The starting design was a 90-residue minibinder that laid two helices against a bacterial methyltransferase domain-containing protein. All structures and binding effects described here were computed, and none was measured.

Target sequence: MSDKPIGAGKSSFELIDFPALLAELPMADDTCLLDLACGAGAYSLALAERLGKEAEIFAYDLWAEGIERLNREIEARQIKQIQAGLADVTQSIPLEDGCVDVCLMATVLHDFVAIKAEQGVLGELARVVKPGGTLAVVEFKVLDGPPGPPREVRISAETVAKLVCSHGFRLAGMKELGPYNYLSLFQRNK

Starting binder sequence: DDDYDIDDFDAFFEFIEELVELFVALDIDDDEDMDRFFDALEEVEEEFEEFISEAEEDGEEIEEEEVEELLSKLYDIMEDFLEELEEEAR

Co-folded model of the target and the binder:
């Protein structure tokens, strides 16, 4: 069993209220969605079942085994909407400027903060997310675990909002996603 | 049966949702007012963190009166935020 890269997030998909997340994401038949630091792609797989056939999901992670698992699932289920790839998103996101309608950061922003890579990632998100596009950040409530990372590395809704808003986004909402997580929504400034 | 009272967490996160909804409805686009909102949100989160930490140290079950007292402090913070916005809008 190969080790995960340092900073690879664990999937929170089984912890969150996924119907509540779906209700908050602005989705259309042809939505272009970015699953940033997707791990083995649990969110991408679930989203693909709910999105239209013309939608695109780009799923990137540095964890090679995670991407291999996701690609096997894509092939096995004959999913056409997901494009999965290996990328160090702390350096660059392999997408063109302004091509993403919705970006999901599912329980990974705290990892980027821990390694001081959040500024680079958020700068790249400001580049690829369309003006008026959505950045959805799922994180852990700042409470003792388990589940989830130690309380000391969790980041509050205020910290998330300050970080994201300093990169040309504005806060658009916040919702609980079950007992352990919250969702903060941002819209890229025009 | 002495689990954390789910209402204690619900009330706090419902308050945060309320505060963010208010902020969005106010359509704030000024950097100073954005900073005031972040300061208010930080104060709210600090009050909650202190509340939980004290409950954990005492090892006591959280009483409804303690939750009501927390909420009173949180609404005071929200009211102070709104007053600061009105002063600056003039």
């Amino acid at each position: 069993m190969s080790d995960k890269p340092i900073g690879a997030g664990k999937s929170s998909f089984e912890l969150i209220d996924f119907p509540a997340l779906l209700a908050e994401l602005p989705m259309a038949d042809d939505t272009c969605l970015l699953d940033l630091a997707c791990g083995a792609g649990a969110y991408s797989l679930a989203l693909a079942e709910r999105l239209g056939k013309e939608a695109e999901i780009f799923a990137y992670d540095l964890w090679a085994e995670g991407i291999e698992r996701l690609n096997r699932e894509i092939e096995a289920r004959q999913i056409k909407q997901i494009q999965a790839g290996l990328a160090d998103v702390t350096q660059s996101i392999p997408l063109e400027d302004g091509c993403v309608d919705v970006c999901l950061m599912a329980t990974v922003l705290h990892d980027f903060v821990a390694i001081k890579a959040e500024q680079g990632v958020l700068g790249e998100l400001a580049r690829v997310v369309k003006p008026g596009g959505t950045l959805a950040v799922v994180e852990f409530k700042v409470l003792d675990g388990p589940p989830g990372p130690p309380r000391e590395v969790r980041i509050s809704a205020e910290t998330v909002a300050k970080l994201v808003c300093s990169h040309g986004f504005r806060l658009a909402g916040m919702k609980e996603l079950g007992p352990y997580n919250y969702l903060s929504l941002f819209q890229r400034n025009k | 049966d002495d689990d954390y009272d789910i209402d204690d967490f619900d009330a706090f996160f419902e308050f945060i949702e309320e505060l963010v909804e208010l902020f969005v409805a106010l359509d704030i686009d000024d950097d100073e007012d954005m900073d005031r909102f972040f300061d208010a949100l930080e104060e709210v989160e600090e009050e909650f963190e202190e509340f939980i930490s004290e409950a954990e140290e005492d090892g006591e079950e959280i009483e409804e009166e303690e939750v009501e007292e927390l909420l009173s402090k949180l609404y005071d913070i929200m009211e102070d935020f709104l007053e600061e916005l009105e002063e600056e809008a003039r």

Residues numbered above 90 belong to the target throughout. The binder's first helix followed a target strand, with Ile16, Val20, Phe23 and Val24 covering the stretch from Leu171 to Met174. Binder Glu17 hydrogen-bonded to the backbone of Glu176, Phe13 lay against Lys141 and Glu176, and Phe9 met Leu143 in a target loop.

The binder's second helix faced a target helix. Phe38 rested on Ala161, Lys162 and Cys165, while Leu41, Glu42 and Glu45 gathered around Glu158. Further along, Phe48 reached Leu143 and Glu56 formed a salt bridge with Arg151.

## Design 1: position 23

The substitution p.Phe23Tyr was expected to help binding, and this design became the current lead. Both rings, on the binder's first helix, lay against target Leu171. Tyrosine keeps the aromatic surface and adds a hydroxyl, which might suit a partly exposed position, but no new contact explained the gain.

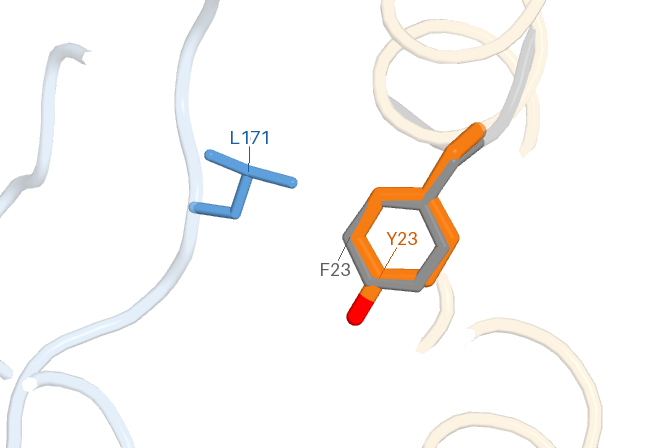
The substitution p.Phe23Tyr beside target Leu171, with the old side chain in gray, the new one in orange and the target's residues in blue. Each close-up shows one of several predicted models, with close polar atoms joined by dashes; only those that persist from model to model count as bonds in the text.

## Design 2: positions 4 and 24

Relative to the current lead, p.Tyr4Phe + p.Val24Ala was expected to hurt badly. Binder Tyr4, in a loop near the N-terminus, had only grazed target Asp144, and phenylalanine made no lasting contact. Ala24 still touched Ala172, though with less nonpolar surface than valine. This design could not separate the two effects.

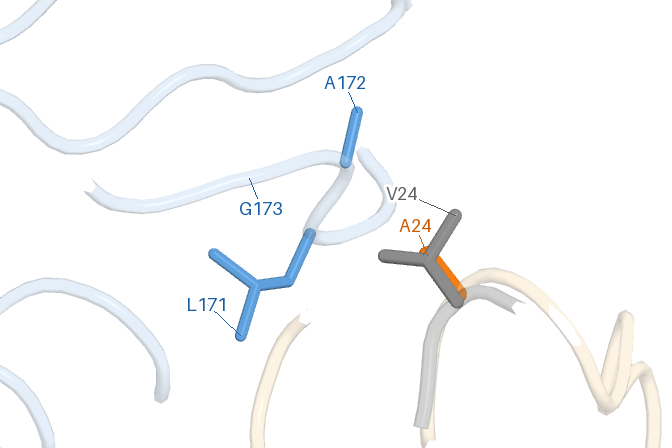
The substitution p.Val24Ala with target Leu171, Ala172 and Gly173.

## Design 3: position 45

With p.Glu45Gly, the change was expected to hurt binding. Glu45, on the second helix, had hydrogen-bonded to target Ser156 and the backbone of Ala157 and Glu158. Carboxylates are well suited to the exposed amides at the start of a helix, which probably offset the nearby charge of Glu158. Glycine lost these bonds and may also have loosened the binder helix. A new salt bridge from Glu42 to Lys162 did not compensate.

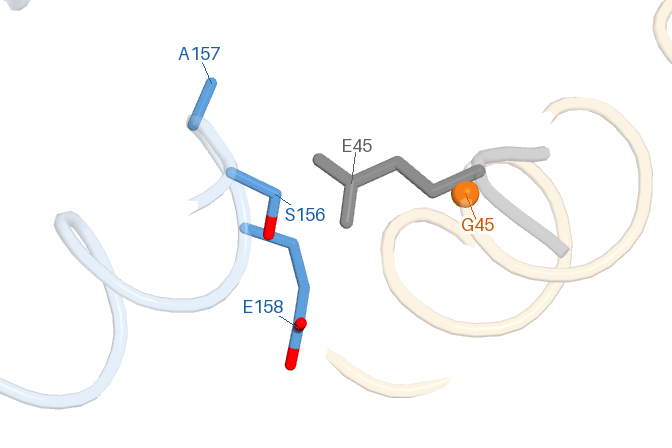
The substitution p.Glu45Gly with target Ser156, Ala157 and Glu158.

## Design 4: position 41

The substitution p.Leu41Arg was expected to hurt severely. Leucine had rested against target Glu158, but arginine lay against Met174 without pairing with that acid, and the binder shifted. Salt bridges appeared from Glu17 to Lys175 and from Asp27 to Arg170, while Ile6 left Pro179 and Phe9 left Leu143. A long, charged side chain probably fitted poorly in this largely nonpolar part of the interface.

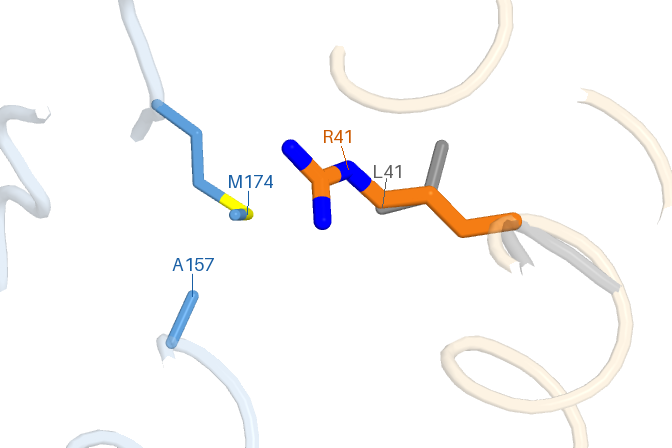
The substitution p.Leu41Arg with target Ala157 and Met174, the old binder laid onto the new pose.

## Design 5: positions 23 and 49

Together, p.Tyr23Phe + p.Glu49Asp were expected to hurt. The first restored the original ring against target Leu171, undoing the helpful substitution of design 1. The second shortened an acid on the second helix: Glu49 had formed a salt bridge with Arg151, which aspartate scarcely reached. The reversion alone might account for the decline, so the cost of that bridge remained uncertain.

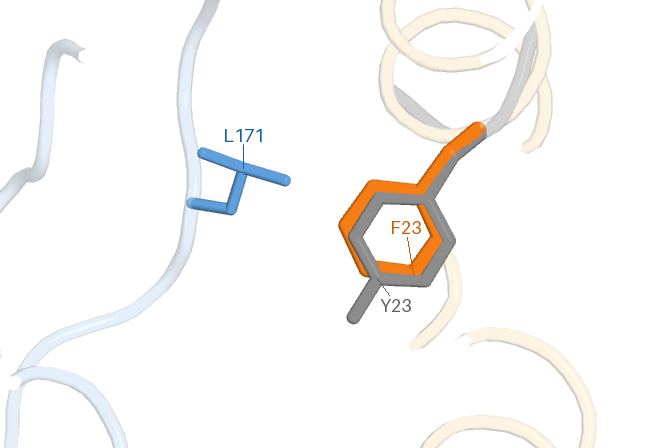
The substitution p.Tyr23Phe beside target Leu171.

## Design 6: position 41

Introducing p.Leu41Pro was expected to hurt greatly. Leucine had contacted target Glu158, whereas the proline design could not be placed reliably on the target at all. Proline lacks the amide hydrogen that a helix needs, so distortion of the second helix was a likely cause.

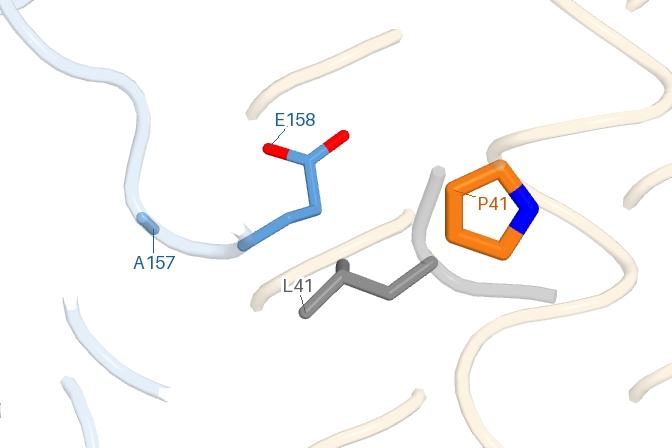
The substitution p.Leu41Pro with target Ala157 and Glu158.

## Design 7: position 23

For p.Tyr23Pro, the substitution was expected to hurt by a wide margin. Tyrosine had covered target Leu171, and proline kept no stable contact with the target. Besides removing the ring, it probably disturbed the first helix beside Val24, another interface residue.

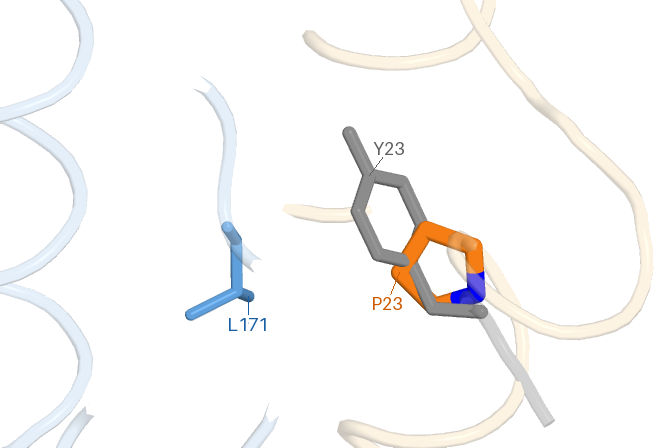
The substitution p.Tyr23Pro beside target Leu171.

## Design 8: positions 13 and 17

The pair p.Phe13Ala + p.Glu17Asp was expected to hurt considerably. Phe13 had spanned target Lys141, Leu143 and Glu176, but alanine reached only Glu176. Asp17 gained a salt bridge with Lys175 while giving up glutamate's contact with Met174 and its hydrogen bond to the Glu176 backbone. Binder Ile6 and Phe9 also lost their hold on Pro179 and Leu143. Shortening both side chains seemed to loosen this end of the first helix, although neither could be blamed alone.

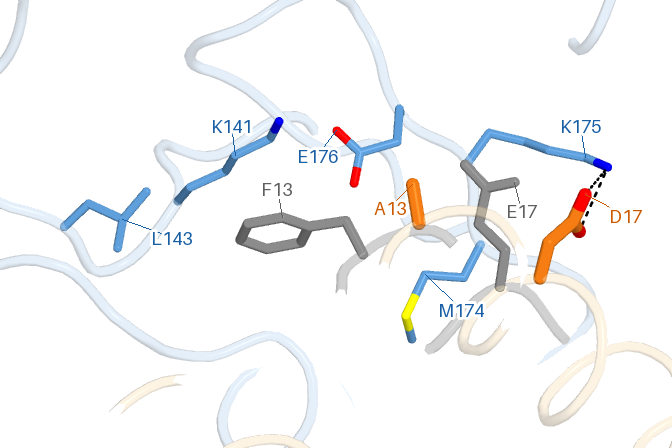
The substitutions p.Phe13Ala + p.Glu17Asp with target Lys141, Leu143, Met174, Lys175 and Glu176.

## Design 9: position 24

On its own, p.Val24Ala was expected to hurt. Either residue touched target Ala172, but valine's extra methyl groups presumably filled the space over that small side chain more fully. The loss was smaller than in design 2, suggesting that p.Tyr4Phe had added to the damage in that combination.

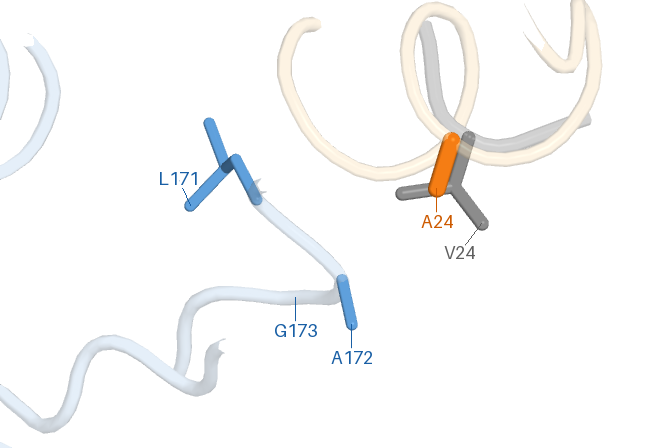
The substitution p.Val24Ala with target Leu171, Ala172 and Gly173.

## Design 10: position 4

The substitution p.Tyr4Leu was expected to make little difference, and the current lead was retained. Leucine gave up tyrosine's marginal contact with target Asp144 and found no other partner. That contact apparently contributed little here, which left the extra loss in design 2 unexplained.

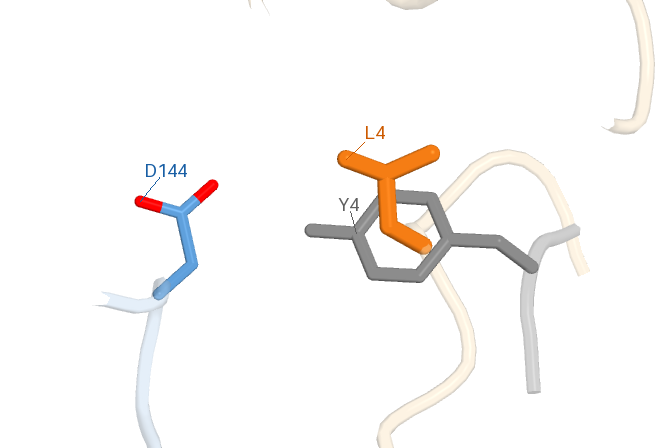
The substitution p.Tyr4Leu near target Asp144.

## Design 11: positions 8 and 13

Combining p.Asp8Ala + p.Phe13Met was expected to hurt. Binder position 8, on the first helix, had no persistent target partner before or after. Met13 kept Glu176 and reached Tyr182, but lost Lys141 and Leu143. Elsewhere, Phe9 picked up Lys141, Ile6 left Pro179, and Glu45 lost its bond to the Ala157 backbone. Flexible methionine may have replaced the flat ring poorly, though an indirect effect of Ala8 could not be excluded.

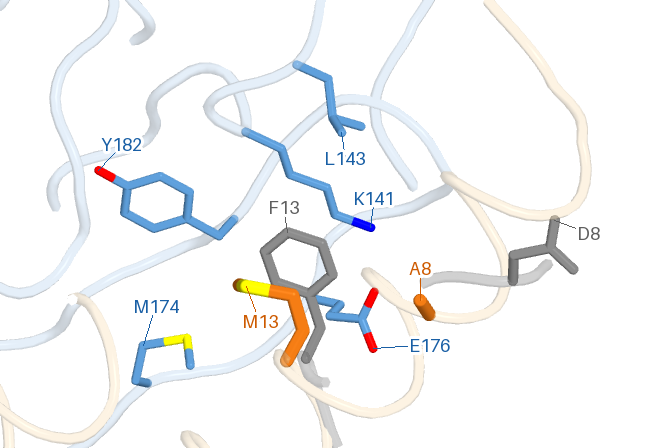
The substitutions p.Asp8Ala + p.Phe13Met with target Lys141, Leu143, Met174, Glu176 and Tyr182.

## Design 12: positions 13 and 45

The combination p.Phe13Met + p.Glu45Gly was expected to hurt sharply. Methionine again left target Lys141 and Leu143, this time lying against Met174, Glu176 and Tyr182. Gly45 only brushed Glu158, without glutamate's hydrogen bonds, and binder Phe48 lost Leu143. Salt bridges formed from Asp10 to Lys141 and from Glu42 to Lys162, yet the result was poorer than with p.Glu45Gly alone, consistent with both helices losing grip.

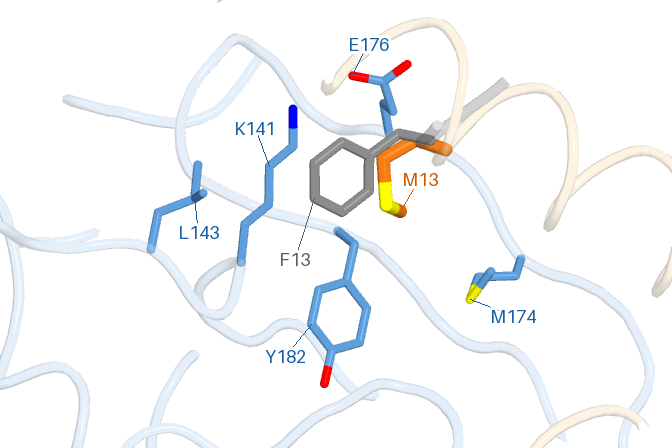
The substitution p.Phe13Met with target Lys141, Leu143, Met174, Glu176 and Tyr182.

## Design 13: positions 41 and 49

The pair p.Leu41Phe + p.Glu49Gln was expected to help, and both were carried forward in the new current lead. Phe41 retained target Glu158 and extended to Ala157, whose small side chain plausibly left room for a ring. Gln49 exchanged the salt bridge with Arg151 for a hydrogen bond. It also nestled against Val142 and bonded to its backbone, as an amide that both donates and accepts hydrogen bonds can do.

Binder Ile52 came to rest on Leu143 and Arg151, while Glu45 traded its hydrogen bonds for simple contact with Ser156. This design alone could not divide the credit between the substitutions.

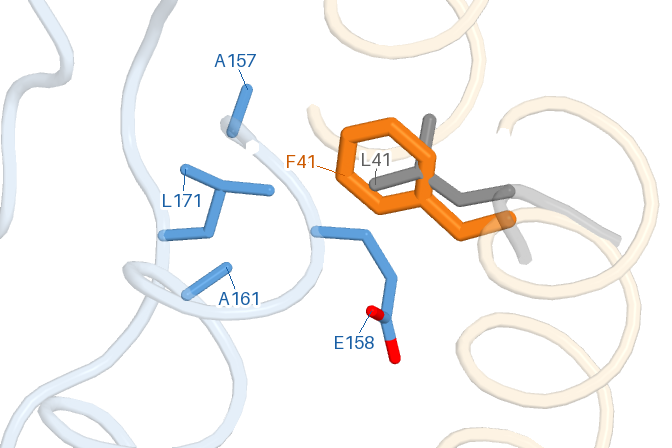
The substitution p.Leu41Phe with target Ala157, Glu158, Ala161 and Leu171.

## Design 14: positions 12 and 41

Against the updated lead, p.Phe12Tyr + p.Phe41Leu was expected to hurt. Neither ring at position 12, on the first helix, engaged the target consistently. Leu41 kept Glu158 but no longer reached Ala157, and binder Ile52 slipped off Leu143. The contacts pointed toward position 41, although the paired substitution left room for doubt.

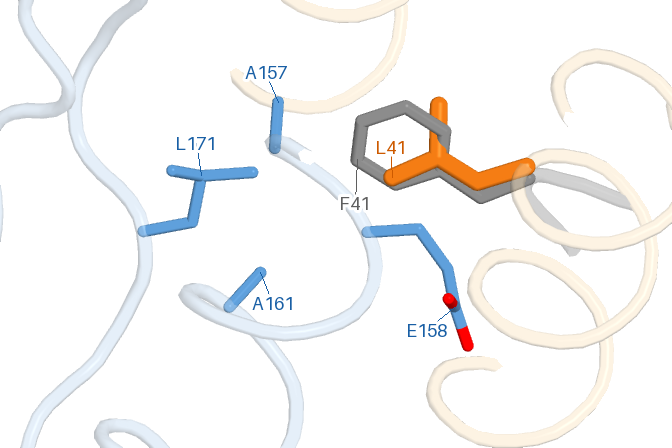
The substitution p.Phe41Leu with target Ala157, Glu158, Ala161 and Leu171.

## Design 15: positions 41 and 52

With p.Phe41Val + p.Ile52Leu, the changes were expected to hurt substantially. Valine touched target Glu158 but fell short of Ala157, and Leu52 kept Arg151 while losing Leu143. Binder Gln49 also lost its close fit against Val142, though Phe13 regained Leu143. The second helix probably sat less snugly at both sites, and valine's weak preference for helices may have contributed.

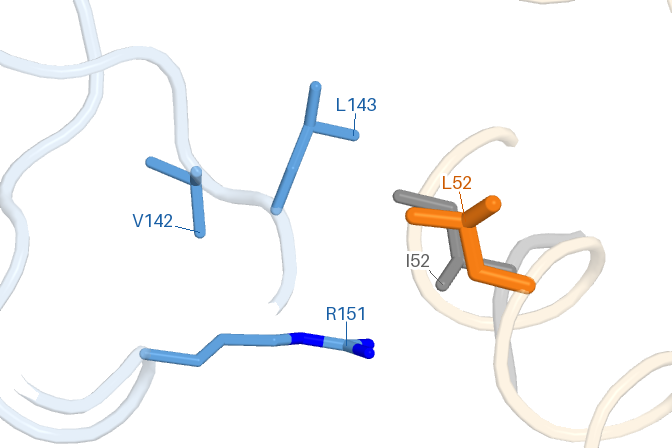
The substitution p.Ile52Leu with target Val142, Leu143 and Arg151.

## Design 16: positions 13 and 41

The substitutions p.Phe13Val + p.Phe41Val were expected to hurt heavily. In the current lead, Phe13 lay against target Lys141 and Glu176, and Phe41 against Ala157 and Glu158. With valine at both, no trustworthy binding arrangement emerged. Removing a broad ring from each helix may have left too little surface to hold the binder in place.

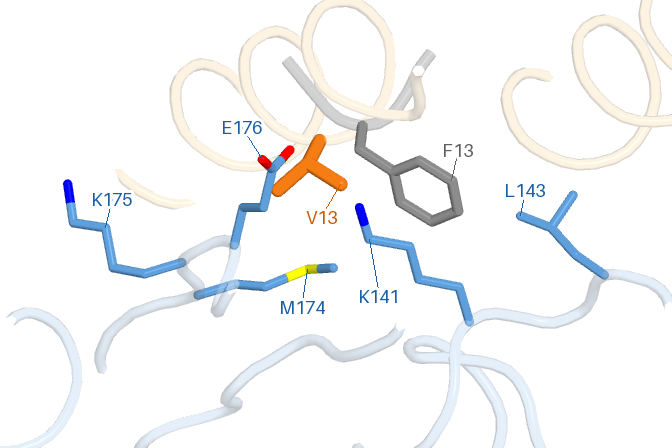
The substitution p.Phe13Val with target Lys141, Leu143, Met174, Lys175 and Glu176.

## Design 17: position 12

Taken alone, p.Phe12Tyr was expected to leave binding essentially unchanged, and it was not adopted. Neither phenylalanine nor tyrosine held a target contact. This made p.Phe41Leu the likely cause of the loss in design 14, supporting a real contribution from the ring at position 41.

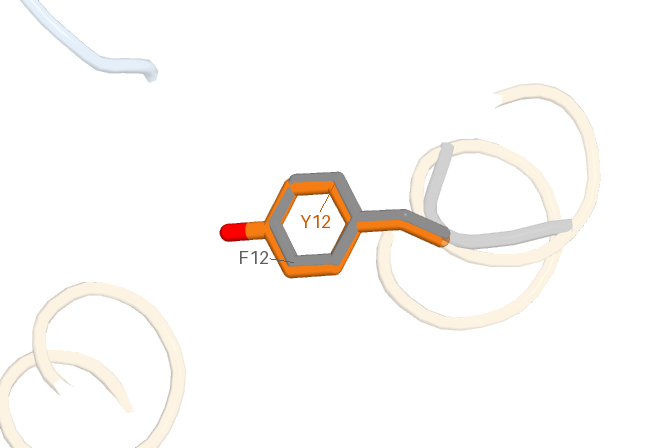
The substitution p.Phe12Tyr, with no target residue close enough to be drawn.

## Design 18: positions 4 and 20

The pair p.Tyr4Asn + p.Val20Phe was expected to hurt markedly. In this lead, Tyr4 hydrogen-bonded to the backbone of target Asp144, a link that asparagine did not maintain. Phe20 kept valine's contacts with Leu171, Gly173 and Met174 and added Ala157, but binder Glu17 lost Met174. The ring may have crowded a site already filled by valine, with Phe41 also reaching Ala157. Neither substitution was tested alone.

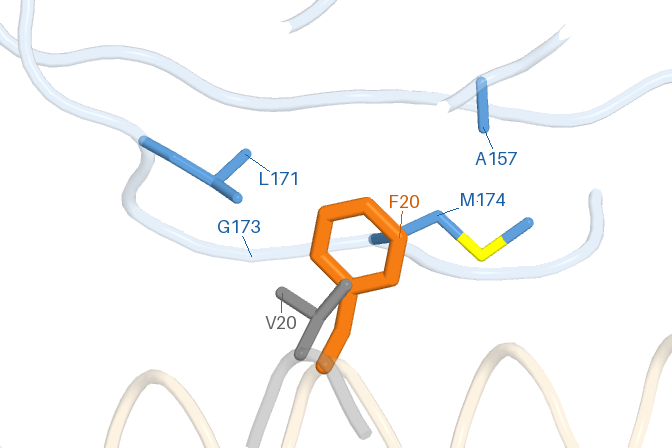
The substitution p.Val20Phe with target Ala157, Leu171, Gly173 and Met174.

## What the predictions favored

The best design overall was design 13, carrying p.Phe23Tyr + p.Leu41Phe + p.Glu49Gln. It was predicted to bind far better than the starting design, with a confidently modelled interface.

Final binder sequence: DDDYDIDDFDAFFEFIEELVELYVALDIDDDEDMDRFFDAFEEVEEEFQEFISEAEEDGEEIEEEEVEELLSKLYDIMEDFLEELEEEAR

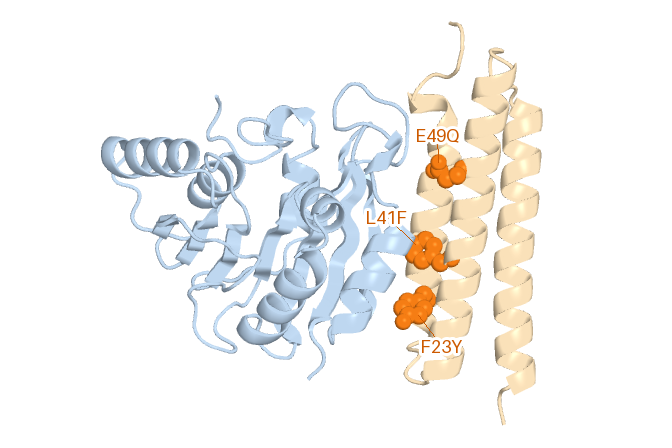
The whole final complex, with the target in pale blue, the binder in pale orange and the side chains that differ from the start as orange spheres.

Along the target strand, the predictions favored close nonpolar coverage: tyrosine at binder position 23 against Leu171, and valine over alanine at 24 against Ala172. Val20 over Gly173, Glu17 bonded to the Glu176 backbone, and Phe13 against Lys141 and Glu176 also seemed worth keeping, though these were only changed in pairs.

At the target helix, they favored phenylalanine at 41 against Ala157 and Glu158, and glutamate over glycine at 45 near Ser156. Around Val142, Leu143 and Arg151, the best design combined hydrogen-bonding Gln49 with nonpolar Ile52, although neither was assessed alone. Leucine at 4 and tyrosine at 12 were tolerated without benefit.

The predictions argued against proline within either contacting helix, arginine at 41, smaller replacements for the interface rings and, less certainly, extra bulk at 20. New salt bridges repeatedly failed to rescue designs that had lost their close fit, so the modelled preference was for well-fitted nonpolar side chains supported by hydrogen bonds to the target's backbone.